Client: The target is [Ribosomal protein bS18]-alanine N-acetyltransferase from Eubacteriales.

Target sequence: MNIRKMTEADIAYVSAIEDDIFSDPWKEEDFLKAVDNPDNDYLIVEIDNRLVAYCGYWGIPPEGYIYNVAVHKEYRRQQIAYHMLSFLMDRAKERGITKLTLEVRKSNIPAKSLYERLGFIELGIRKDFYTKPNEDGVIMWYEAIQ

Starting minibinder: SNYSKFPLRVLKFPNFDPDESYEASEVIHGVLGRVLGDDVTEEEFNKRFDEAYERTKNAPTWRDFMFALADYVFELKKELAQ

Consultant: Every structure and binding outcome here is a computed prediction, not a measurement.

Client: The first round is D17->S + A70->E, in a binder loop and helix 3 respectively. What happens?

Consultant: Predicted affinity rises, and both changes carry forward. Like alanine, E70 rests against target W58, but it also reaches the amides of target N37 and N40 to form hydrogen bonds. Position 17 has no lasting contact either way, so E70 seems the likelier cause, though it isn't tested alone.

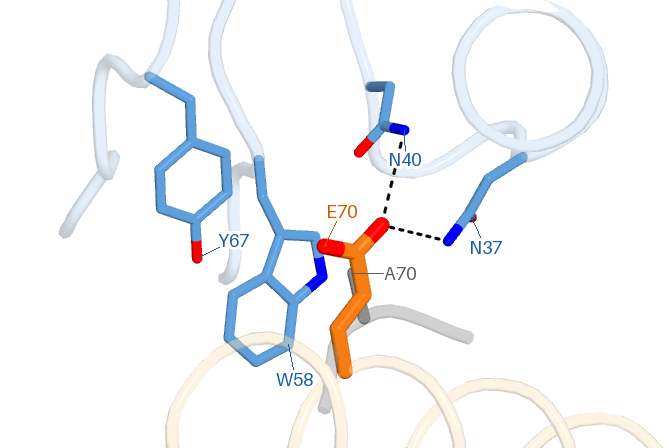
A70->E with target N37, N40, W58 and Y67, the old side chain in gray, the new in orange and the target in blue. Here and below, any dashes link polar atoms that lie close in one sampled model; a bond that most other predictions lack is treated as absent in the text.

Client: What about R34->L + R63->S, in helices 1 and 3?

Consultant: The pair is predicted to bind worse and is dropped. L34 still touches target I60, P62 and E63, but loses arginine's salt bridge to E63 and hydrogen bonds to Y65 and the I60 backbone. S63 gives up a salt bridge and hydrogen bond with target D24. Either loss could matter.

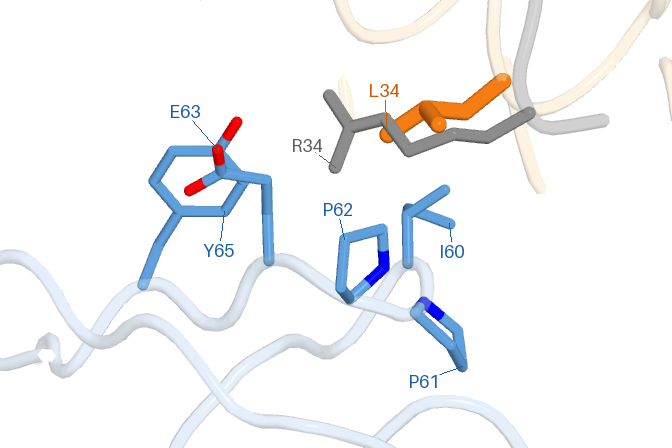
R34->L beside target I60, P62, E63 and Y65.

Client: And V35->T + L69->A, in the same two helices?

Consultant: The predicted effect is negative. Valine sits against target I60, which the more polar threonine only grazes. A69 still meets target W58, with a smaller side chain, and binder Y3 loses its hydrogen bond to target E63. Thinner hydrophobic packing is a plausible cause.

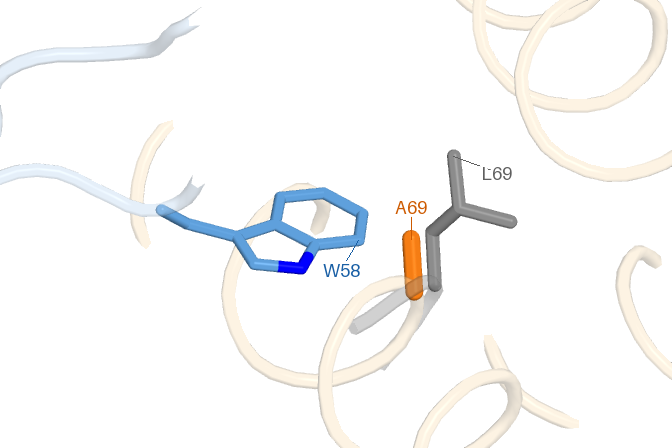
L69->A next to target W58.

Client: What does R34->Y do alone?

Consultant: Predicted affinity falls, so arginine stays. Tyrosine lies against target I60 and P61 but replaces none of arginine's polar bonds. Binder Y3 and W62 also lose contact with target E63 and F129, respectively. As with leucine, packing alone seems a poor substitute.

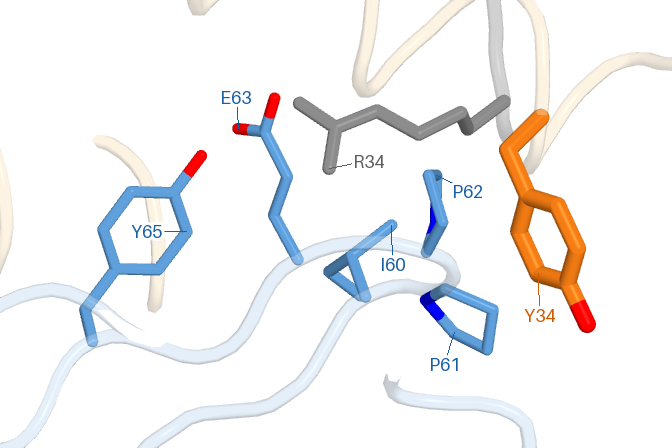
R34->Y among target I60, P61, E63 and Y65.

Client: How does V31->D in helix 1 fare?

Consultant: It is expected to be a far weaker binder, and no reliable bound arrangement emerges. Valine only brushes target I60 and Y65, but burying a charge beside those largely nonpolar residues is probably costly.

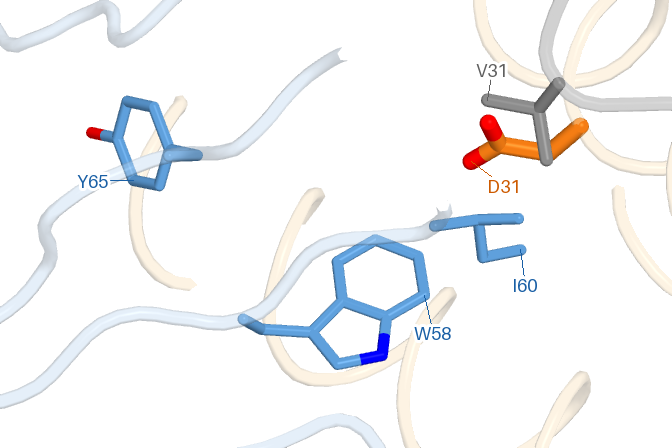
V31->D near target W58, I60 and Y65.

Client: And M66->Y in helix 3?

Consultant: Predicted affinity falls sharply. Tyrosine keeps methionine's contacts with target W58, Y65 and Y67, and hydrogen bonds to Y67 appear. However, binder R34 loses its hydrogen bonds to target I60 and Y65 and its packing against E63. The rigid ring may disturb a fit that flexible methionine allows.

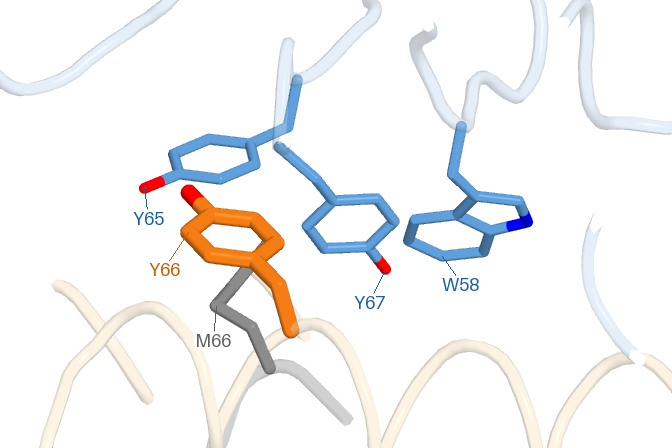
M66->Y with target W58, Y65 and Y67.

Client: What comes of V27->K in helix 1?

Consultant: It is predicted to bind better and joins the best design so far. Valine has no stable partner, whereas the long, positive lysine forms a salt bridge with target E63. Binder E20 also pairs with target R126, and binder R34 trades its hydrogen bond to target Y65 for one to the P61 backbone. The added charge pairing probably explains the gain.

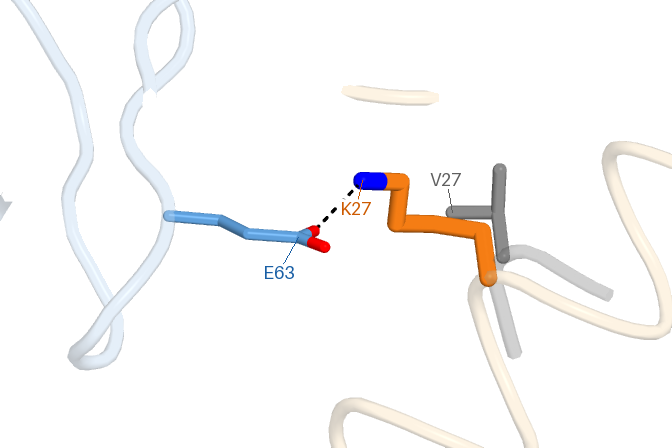
V27->K beside target E63.

Client: What about L11->R, in a loop?

Consultant: Predicted affinity is essentially unchanged, and the change is set aside. Neither side chain engages the target consistently.

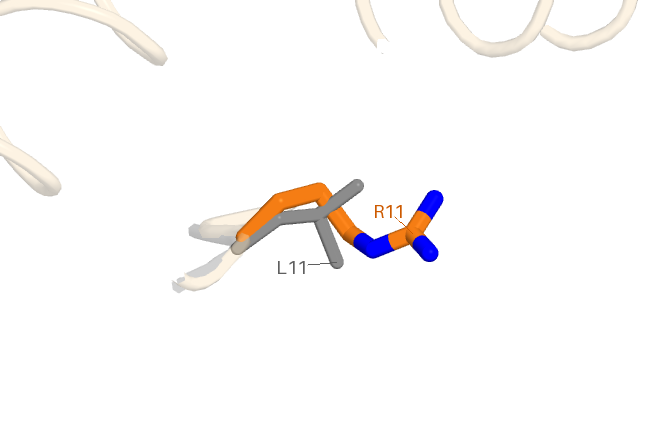
L11->R, with no target residue close enough to draw.

Client: And F67->L in helix 3?

Consultant: The predicted effect is neutral, so the best design so far stands. Leucine keeps contact with target W26 and Y67, while contact with target D30 and a backbone hydrogen bond to Y67 disappear. A smaller hydrophobic side chain apparently suffices.

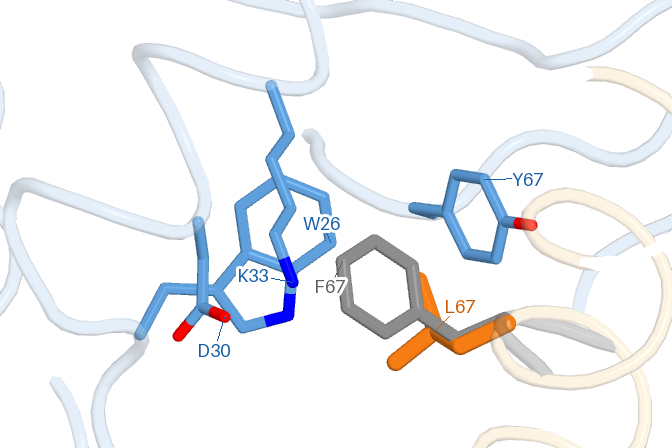
F67->L with target W26, D30, K33 and Y67.

Client: What does L11->R + H29->N + F67->L give, with position 29 in helix 1?

Consultant: This is expected to be a stronger binder, and all three changes carry forward. The contacts don't explain it: positions 11 and 29 have no lasting partners before or after, and L67 again touches target W26 and Y67. H29->N is never tested alone, so its effect can't be separated from that of the combination.

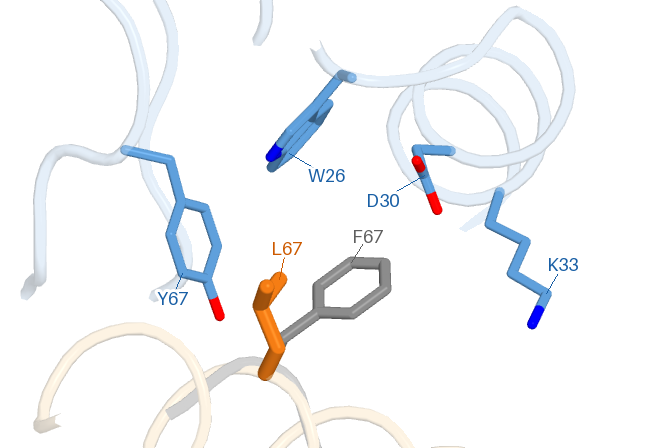
F67->L amid target W26, D30, K33 and Y67.

Client: How about E20->S + R63->L + F74->N, across helices 1 and 3?

Consultant: Predicted affinity falls, and none is kept. S20 loses the salt bridge to target R126. Position 63 shifts from target F129 to Y67, and N74 only skims target N37, where phenylalanine makes fuller contact. The cost can't be assigned to one change.

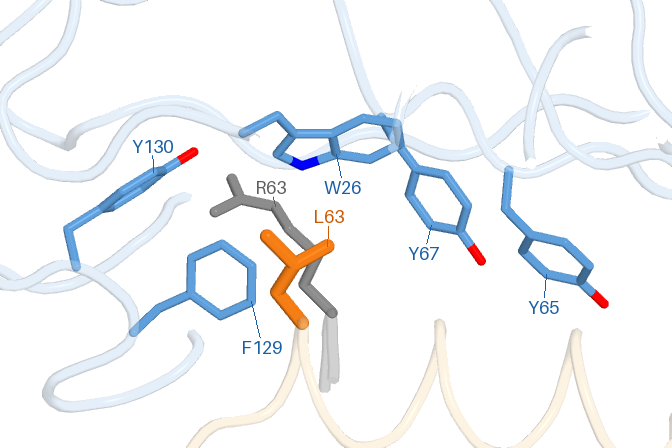
R63->L near target W26, Y67 and F129.

Client: What happens with W62->N in helix 3?

Consultant: The design is predicted to bind far worse. Tryptophan lies against target Y65 and R126. Asparagine touches target R126 and F129 and hydrogen-bonds to E103, but leaves Y65. The new bond apparently can't replace a broad aromatic surface.

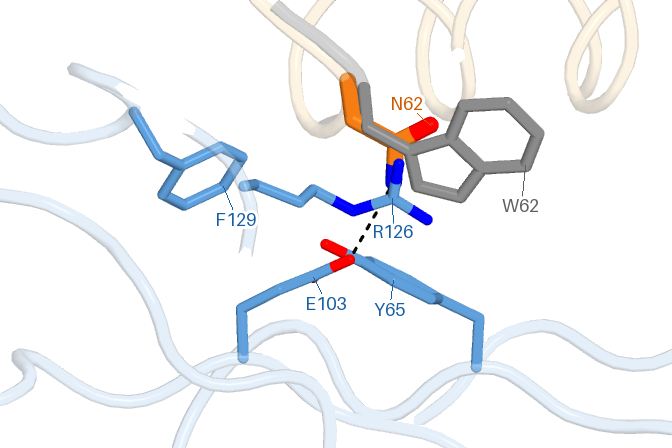
W62->N with target Y65, E103, R126 and F129.

Client: And R63->L + E70->L, both in helix 3?

Consultant: The predicted effect is strongly negative, with no trustworthy placement on the target. Beforehand, R63 touches target F129, and E70 hydrogen-bonds to target N37, N40 and Y67. Leucine's side chain can't make those bonds, a likely cause, though R63->L may contribute.

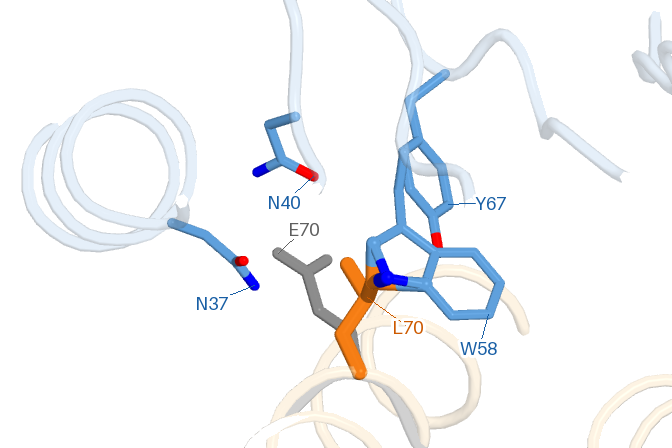
E70->L beside target N37, N40, W58 and Y67.

Client: What about W62->F + L67->A + V73->L, along that helix?

Consultant: Predicted affinity falls steeply. F62 keeps target R126 but loses Y65, and A67 no longer reaches target W26 or Y67. L73 meets target W58 as valine does, yet binder L69 loses its contact there. Packing lost at several places may add up.

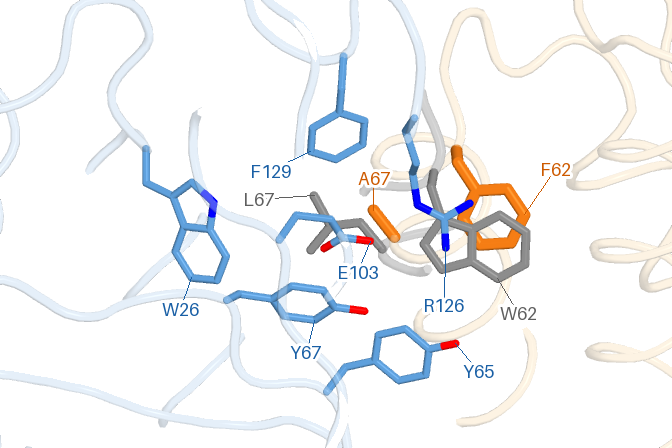
W62->F + L67->A with target W26, Y65, Y67 and R126.

Client: And W62->F by itself?

Consultant: It is predicted to bind about equally well, so tryptophan stays. Phenylalanine again keeps target R126 and loses Y65, while binder V31 gains contact with target W58. A smaller ring seems adequate, suggesting that the previous round's loss involves L67->A, V73->L or the combination.

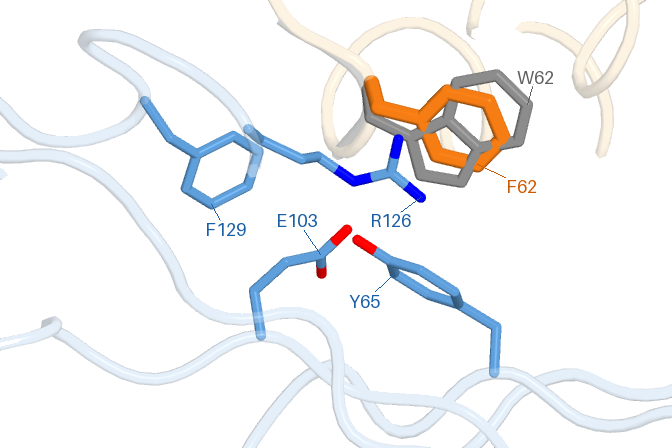
W62->F among target Y65, E103, R126 and F129.

Client: What does E70->K do?

Consultant: It is expected to give a weaker binder. Lysine rests against target W58 and Y67 but loses glutamate's hydrogen bonds to N37, N40 and Y67. That suggests this site prefers a hydrogen-bond acceptor.

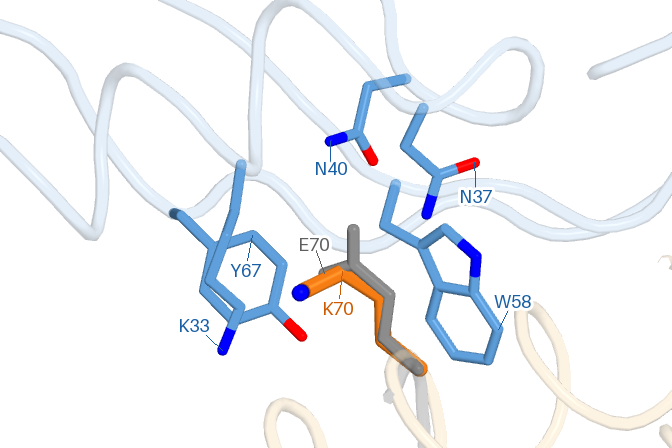
E70->K near target K33, N37, N40, W58 and Y67.

Client: Which design is best overall?

Consultant: The one carrying L11->R + D17->S + V27->K + H29->N + F67->L + A70->E. It is predicted to bind far better than the start, with a confidently modelled interface.

Final sequence: SNYSKFPLRVRKFPNFSPDESYEASEKINGVLGRVLGDDVTEEEFNKRFDEAYERTKNAPTWRDFMLALEDYVFELKKELAQ

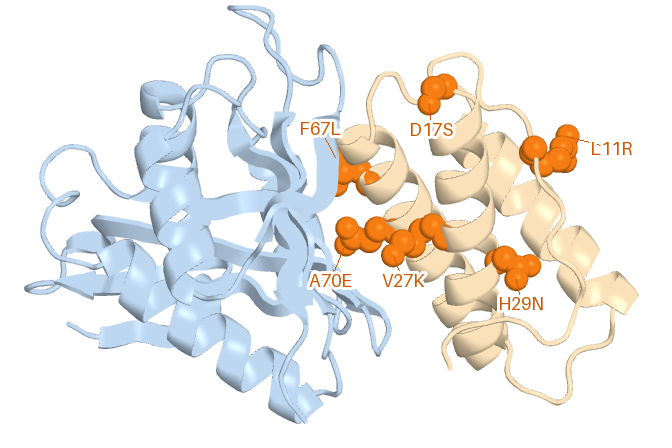
The final complex, with the target pale blue, the binder pale orange and side chains that differ from the start as orange spheres.

Client: So what does this target want from a binder?

Consultant: The predictions favor hydrophobic packing on the target's aromatic residues, bordered by matched polar groups. On binder helix 3, that means an aromatic ring at 62 against target R126, flexible methionine at 66 against target W58 and Y65, and leucine or phenylalanine at 67 against target W26. Binder L69 and V73 cover target W58, while glutamate at 70 bonds to target N37, N40 and Y67.

On helix 1, they favor lysine at 27 for target E63 and arginine at 34 for the target backbone around I60 and P61. Binder E20, V35, R63 and F74 also look worth keeping, though that evidence comes from combined changes.

They disfavor aspartate at binder position 31, tyrosine at 34 or 66, a small polar side chain like asparagine at 62, and replacements at 70 that give up its hydrogen bonds.